# Nanobody design against a helix-turn-helix domain protein

The target, a helix-turn-helix domain protein from Planctomycetota: MPKLSQYLTIKEAAEYLGVSQNTLRNWGRDQKIPMHRNPINGYRLFRKSDLDEILNATGQPVTAKYGTKPR

The starting nanobody, numbered sequentially like the target: QVQLQESGGGLVQAGGSLRLSCAVSGSTGLILSLDWYRQAPGKQRELVASLGYFYGASYADSVKGRFTITRDNAKNTVYLQMNSLKPEDTAVYYCHADIVVYRGGLHSEDYWGQGTQVTVSS

The predicted pose of the binder on its target:
């Protein structure tokens, strides 16, 4: 279980959740999910435990519908 | 499938109070936020209060200290307690939810109630 206490960059978090980076930027901007900043370089960071909570709550796929797009 | 149903609107004198309710049914994802918006005639819809899954409550400056958003998870219902009402609070109030669903990947979807009229007389 080597990655449970880590922060992910926006690229890593997007790949982990299966969403676009822009979706994550919007969620962080709109204060929908916790977003942190690296204090040295300012890069967006996401706590993996928060992302896991999203995955766990949505762990069953809903029926897909055409035309639904990321925002 | 997801439905939001507002109630509790009405006519009230300035300085009075109302409590709006929004019942959420049919939810199958993670509710990232439950929100109250309002729209007065001829104005843009504005966010009034928000209850975030990760962040808790936040408020528009115009209502801070007068309005309180809360949630009863057992009833899956969000409330807006509105105190010290002013005529400028007159509007249709809308319940809104931002819900993460899985649809070939994770997506957020917006759901709206039909609105409830609040009228504050002077």
């Amino acid at each position: 279980m080597p990655k449970l206490s880590q922060y992910l960059t926006i690229k890593e978090a997007a790949e982990y959740l299966g969403v676009s980076q822009n979706t994550l930027r919007n969620w962080g901007r709109d204060q929908k999910i916790p977003m942190h900043r690296n204090p040295i370089n300012g890069y967006r960071l996401f706590r993996k435990s928060d992302l896991d909570e999203i995955l766990n709550a949505t762990g069953q796929p809903v029926t897909a519908k055409y035309g639904t797009k990321p925002r | 499938q997801v439905q939001l149903q507002e109630s509790g609107g009405g006519l009230v004198q300035a300085g009075g109070s109302l409590r709006l309710s929004c019942a959420v049914s049919g939810s199958t994802g993670l509710i990232l936020s439950l929100d109250w918006y309002r729209q007065a005639p001829g104005k843009q819809r504005e966010l009034v209060a928000s209850l975030g899954y990760f962040y808790g409550a936040s408020y528009a400056d115009s209502v801070k200290g007068r309005f309180t958003i809360t949630r009863d998870n057992a009833k899956n219902t969000v409330y807006l307690q509105m105190n010290s009402l002013k005529p400028e609070d007159t509007a249709v109030y809308y319940c809104h939810a931002d819900i993460v669903v899985y649809r070939g990947g994770l997506h957020s979807e917006d759901y709206w109630g039909q609105g409830t009229q609040v009228t504050v007389s002077s």

All structures and outcomes here come from computation, not from experiment.

## Step 1

Claim: the Y55T variant is a better binder than the starting design. Agree or disagree?

Disagree; predicted binding is about equal. In CDR2, the binder's Y55 rests against target Q31 and I33, whereas threonine hydrogen-bonds to the Q31 backbone. The new bond may offset the lost packing. Y55 stays.

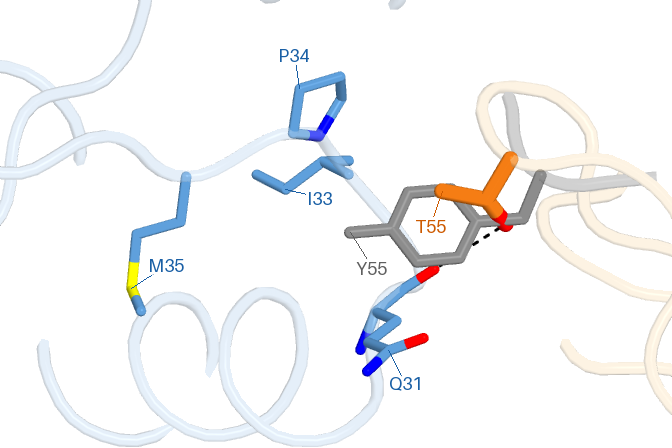
Y55T beside target Q31, I33, P34 and M35, with the old side chain gray, the new one orange and the target's residues blue. These views use one predicted model apiece and draw its polar contacts as dashes; the text counts only contacts that most of the models share.

## Step 2

Is Y53D+V101P predicted to improve on the starting design?

No, it is a large step backward. The binder's Y53 packs against and hydrogen-bonds to target E53, while its V101 in CDR3 has no steady contact. The variant cannot be placed reliably. Aspartate may repel E53, or proline may distort CDR3. Neither is kept.

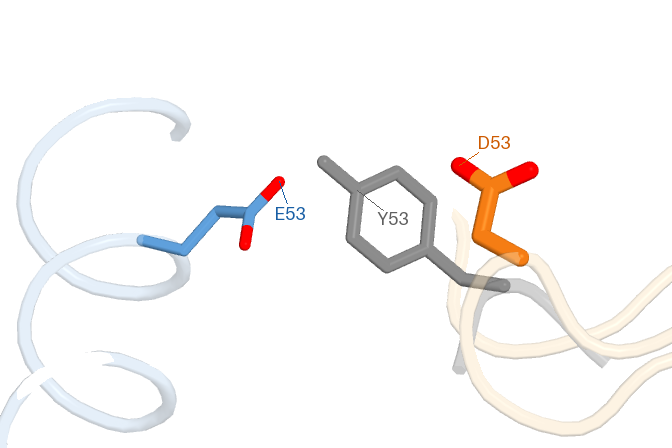
Y53D near target E53, with the variant laid onto the earlier design's pose.

## Step 3

Does F54I do anything to binding at all?

Yes, it greatly weakens predicted binding. The binder's F54 lies against target I33, P34, D50, E53 and I54, and with isoleucine no dependable pose emerges. A smaller, branched side chain probably cannot cover this patch as a flat ring does. F54 stays.

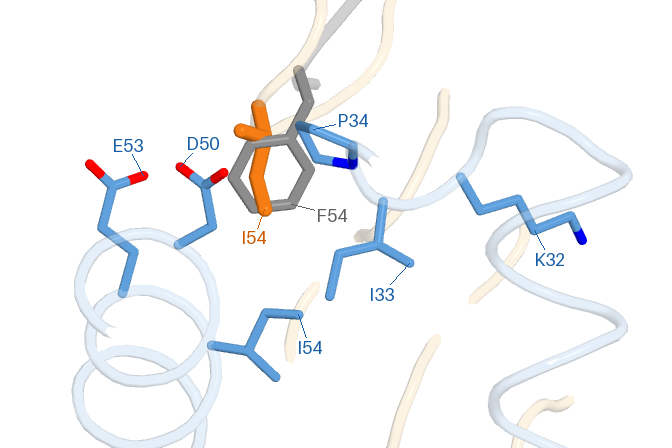
F54I beside target K32, I33, P34, D50, E53 and I54.

## Step 4

Claim: F54L+L106I binds better than the starting design. Agree or disagree?

Disagree; it is predicted to bind far worse. The binder loses its ring at 54 and reshapes CDR3's L106, which touches target L17 and T58. The pose is uncertain. Losing the ring would fit step 3, but L106I may contribute. Both are dropped.

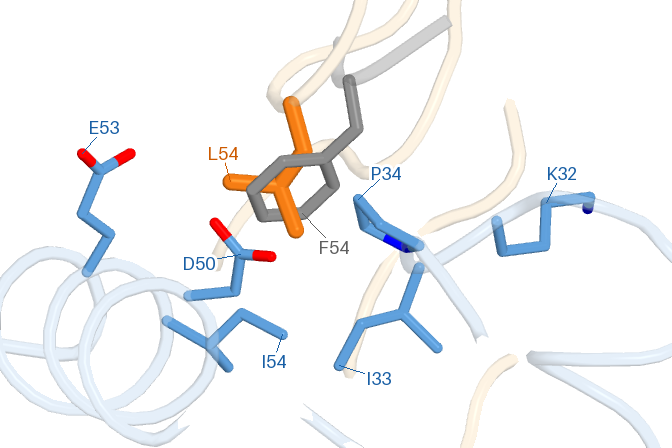
F54L beside target K32, I33, P34, D50, E53 and I54.

## Step 5

Would you expect L32Y to improve on the starting design?

No, the prediction is a large setback. In CDR1, the binder's L32 nestles against target W27 and K32. Tyrosine yields no credible pose, perhaps because its ring fits poorly in the space leucine fills. L32 stays.

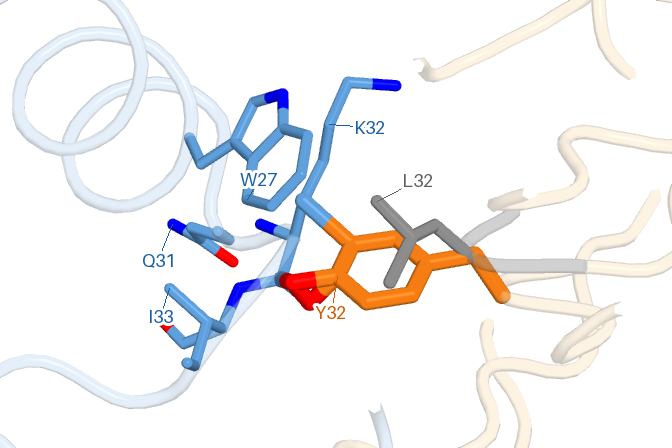
L32Y beside target W27, Q31, K32 and I33.

## Step 6

Does F54W make any difference to binding?

Yes, it strengthens predicted binding. Tryptophan keeps the packing on target I33, P34, D50 and I54, leaves E53, and hydrogen-bonds to D50. A broader ring with an NH donor plausibly suits this partly greasy, partly acidic patch.

Elsewhere, binder S108 gains a hydrogen bond to target K32 as binder S33 loses one. Binder L32 and V100 release target W27 and T58, respectively. This becomes the best design so far.

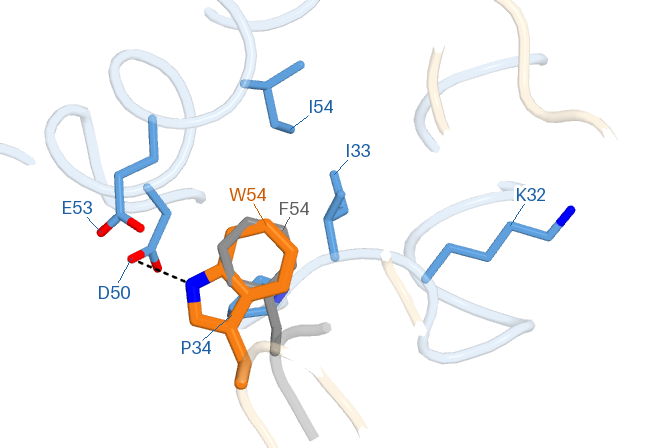
F54W beside target K32, I33, P34, D50, E53 and I54.

## Step 7

Claim: L106F+S108Q binds better than the best design so far. Agree or disagree?

Disagree; modelled binding is worse. Phenylalanine keeps leucine's contacts with target L17 and T58 and adds V19, I54, L55 and Q60. Glutamine still touches target W27 and hydrogen-bonds to it, giving up serine's bond to K32. That loss or crowding may outweigh the wider packing, though neither change is isolated. Both are dropped.

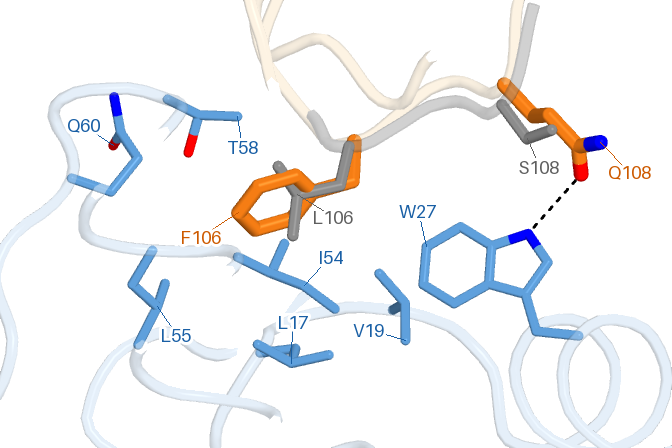
L106F+S108Q among target L17, V19, W27, I54, L55, T58 and Q60.

## Step 8

Is Y53H+S108T predicted to be an improvement on the best design so far?

Yes, it is. Histidine keeps the hydrogen bond to target E53 with less packing. Threonine, like serine, touches target W27 and bonds to K32. Binder V100 and L106 now also reach target I54, so the interface may settle more snugly. Neither change can be credited alone, and both carry forward.

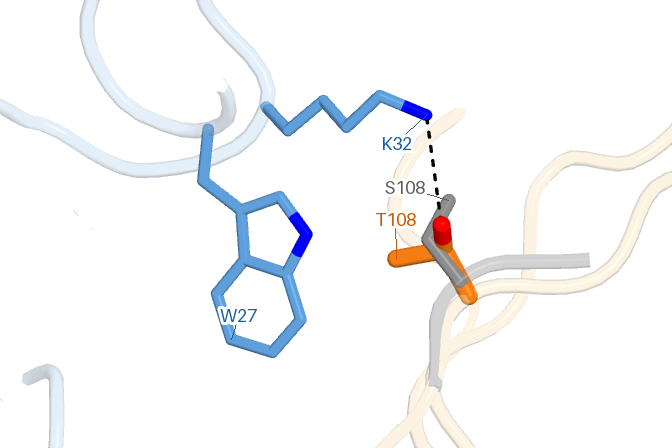
S108T beside target W27 and K32.

## Step 9

Does T28V+L32P affect binding at all?

Yes, it sharply weakens predicted binding. The binder's T28 grazes target A57 and T58, and valine grazes only A57. Proline touches target K32 as leucine does. Binder L30 gains target E53, while binder V100 loses target I54. These modest shifts hardly explain the drop; proline may strain CDR1. Neither change is kept.

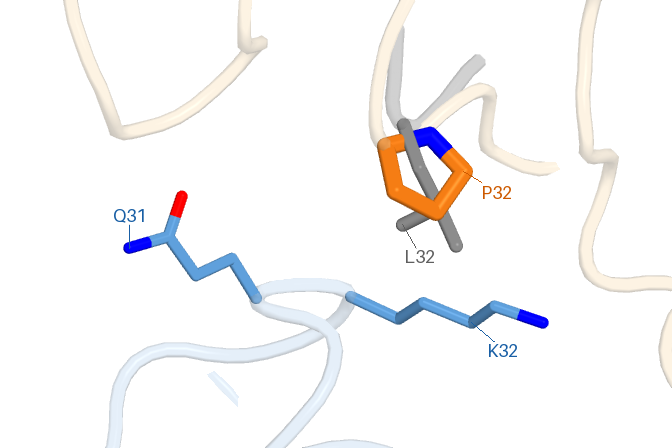
L32P beside target Q31 and K32.

## Step 10

Claim: L32M makes a better binder than the best design so far. Agree or disagree?

Disagree; it is predicted to bind far worse. Methionine keeps the contact with target K32 and adds I33, so the contacts do not explain the loss. With steps 5 and 9, this suggests that leucine's particular shape matters here. L32 stays.

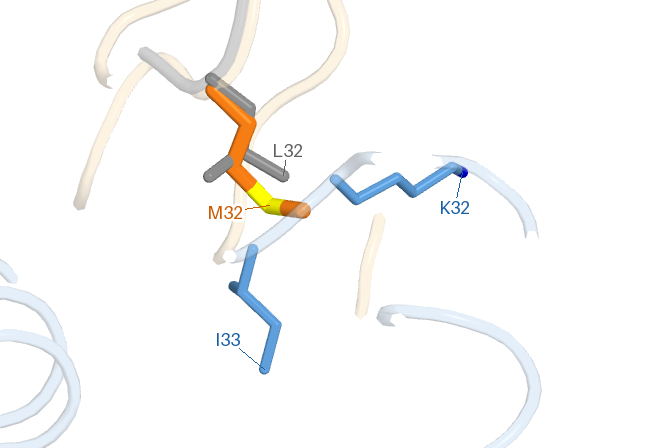
L32M beside target K32 and I33.

## Step 11

Would G29D+W54F be an advance on the best design so far?

No, it is computed to be much worse. Aspartate in CDR1 brushes target A57, where glycine brushes both A57 and T58. Phenylalanine regains target E53 but cannot hydrogen-bond to D50, and binder V100 and L106 slip off target I54. Undoing step 6 probably costs something, although G29D may too. Both are dropped.

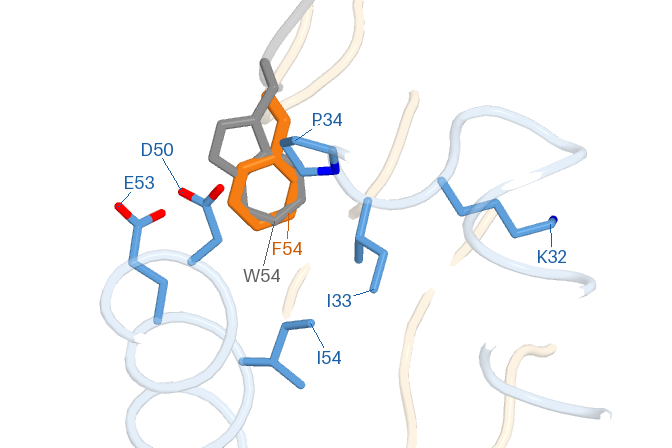
W54F beside target K32, I33, P34, D50, E53 and I54.

## Step 12

Does Y55V do anything to binding?

Yes, it weakens predicted binding. In this design, the binder's Y55 packs against target Q31 and hydrogen-bonds to the I33 backbone, while valine scarcely reaches Q31. Binder W54 and D98 gain packing on target E53 and K32, respectively, apparently without compensating. Since threonine is tolerated in step 1, a hydroxyl may matter more than size. Y55 stays.

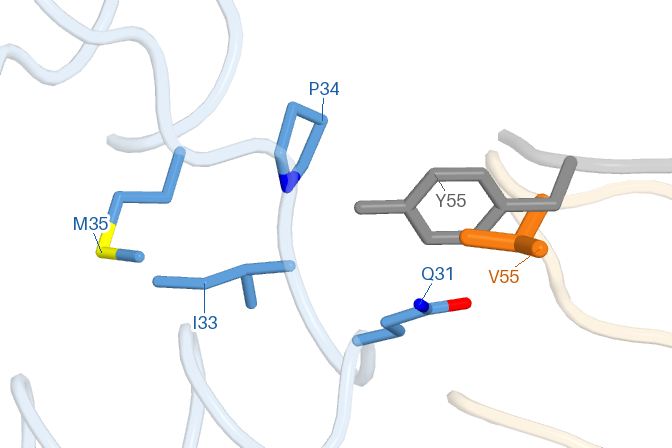
Y55V beside target Q31, I33, P34 and M35.

## Step 13

Claim: W54D+V100L outperforms the best design so far. Agree or disagree?

Disagree; predicted binding is far worse. The binder's W54 covers the patch around target P34 and D50, and its V100 touches target I54. The variant has no trustworthy pose. Aspartate removes the ring and brings negative charge toward target D50 and E53, a likely cause, though V100L is not tested alone. Neither is kept.

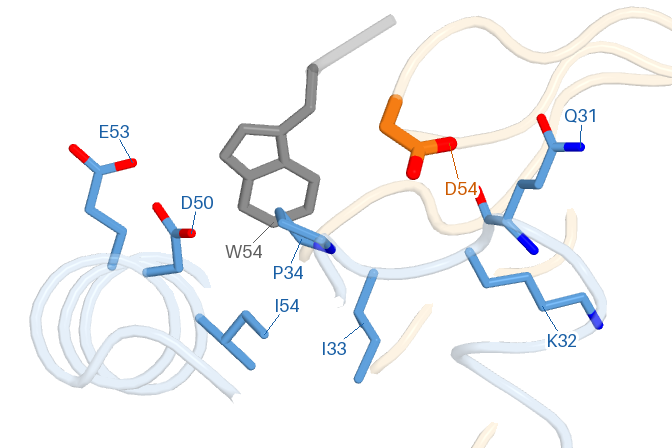
W54D beside target Q31, K32, I33, P34, D50, E53 and I54.

## Step 14

Is Y55V+T108S expected to improve on the best design so far?

No, it is a step backward. Valine touches target Q31 but lacks tyrosine's bond to the I33 backbone. Serine stays against target W27 but loses threonine's bond to K32. Binder W54 and V100 gain target E53 and W27, respectively, while binder L106 leaves target I54. Y55V is already unfavorable alone, so the part played by T108S is unclear. Both are dropped.

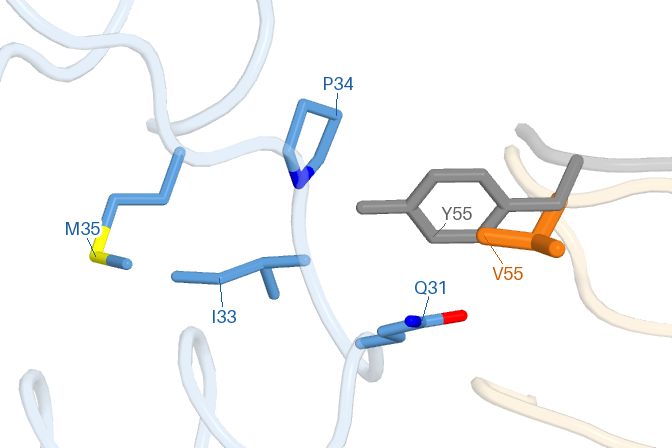
Y55V beside target Q31, I33, P34 and M35.

## Step 15

Does G52N have any effect on binding?

Yes, it strengthens predicted binding. The binder's G52 in CDR2 makes no lasting contact, whereas asparagine hydrogen-bonds to the backbone of target Q31. Binder W54 trades its bond to target D50 for one to the K32 backbone and packs on E53, and binder V100 regains target T58. These backbone bonds plausibly fasten CDR2 to the target's loop. G52N carries forward.

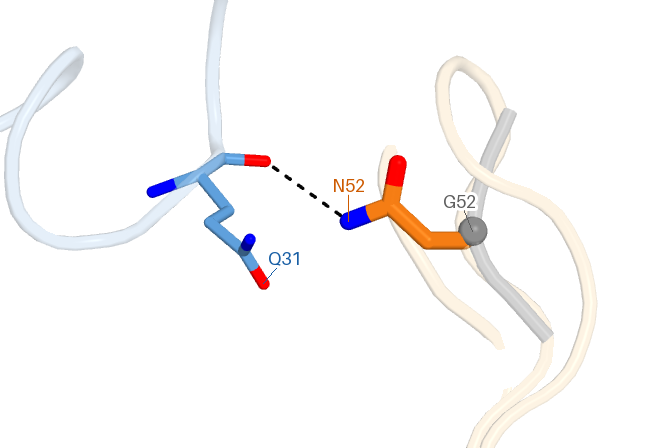
G52N beside target Q31.

## Step 16

Claim: G29Y+W54M binds better than the best design so far. Agree or disagree?

Disagree; it is predicted to bind far worse. The binder's G29 only skims target A57 and T58, while its W54 bonds to the target's K32 backbone and covers the neighboring patch. No convincing pose remains. Methionine lacks both the ring and its NH, and tyrosine may crowd CDR1; either could be responsible. Both are dropped.

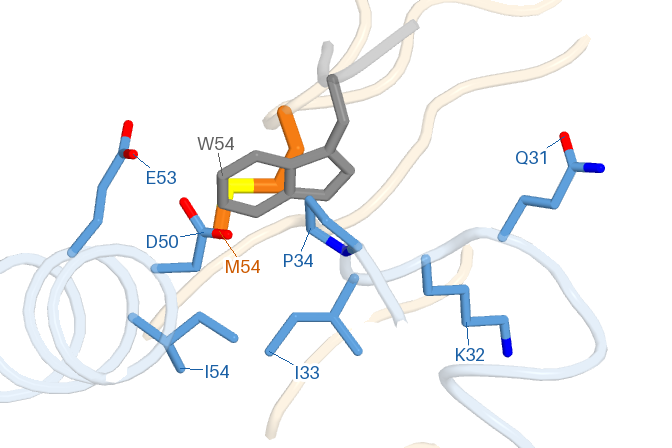
W54M beside target Q31, K32, I33, P34, D50, E53 and I54.

## What the target wants

The best design overall carries G52N+Y53H+F54W+S108T. It is predicted to bind far better than the start, with a confidently modelled interface.

Its sequence: QVQLQESGGGLVQAGGSLRLSCAVSGSTGLILSLDWYRQAPGKQRELVASLNHWYGASYADSVKGRFTITRDNAKNTVYLQMNSLKPEDTAVYYCHADIVVYRGGLHTEDYWGQGTQVTVSS

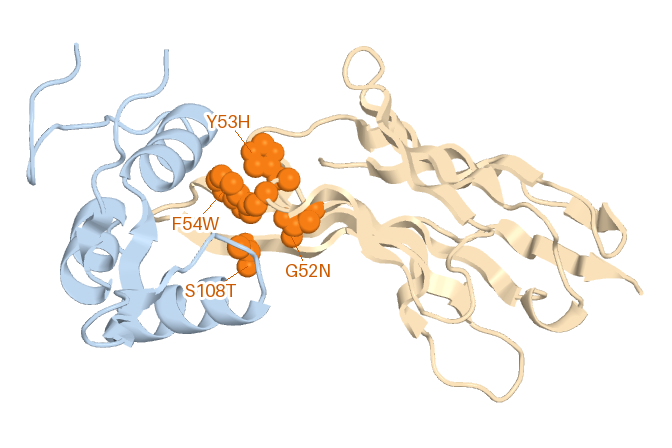
The whole final complex, with the target pale blue, the binder pale orange and the side chains that differ from the start as orange spheres.

The predictions favor a large aromatic at binder position 54, preferably tryptophan, spread over target K32, I33, P34, D50, E53 and I54. Around it, they favor hydrogen-bonding side chains: asparagine at 52 for the target's Q31 backbone, histidine or tyrosine at 53 for target E53, and tyrosine, or possibly threonine, at 55 beside target Q31.

Target K32 is held by binder L32, a salt bridge from binder D98 and a hydrogen bond from binder T108, which also rests on target W27. Aliphatic binder residues L30, V100 and L106 together cover target L17, I54, A57 and T58, and binder Y102 touches target Q60, though none of these four is changed alone.

The predictions argue against losing the ring at binder position 54, replacing leucine at 32, or putting valine at 55. Less certainly, since they come from paired changes, they also disfavor aspartate near target D50 and E53, proline in the binding loops, replacing binder G29, and extra bulk at binder 106 and 108.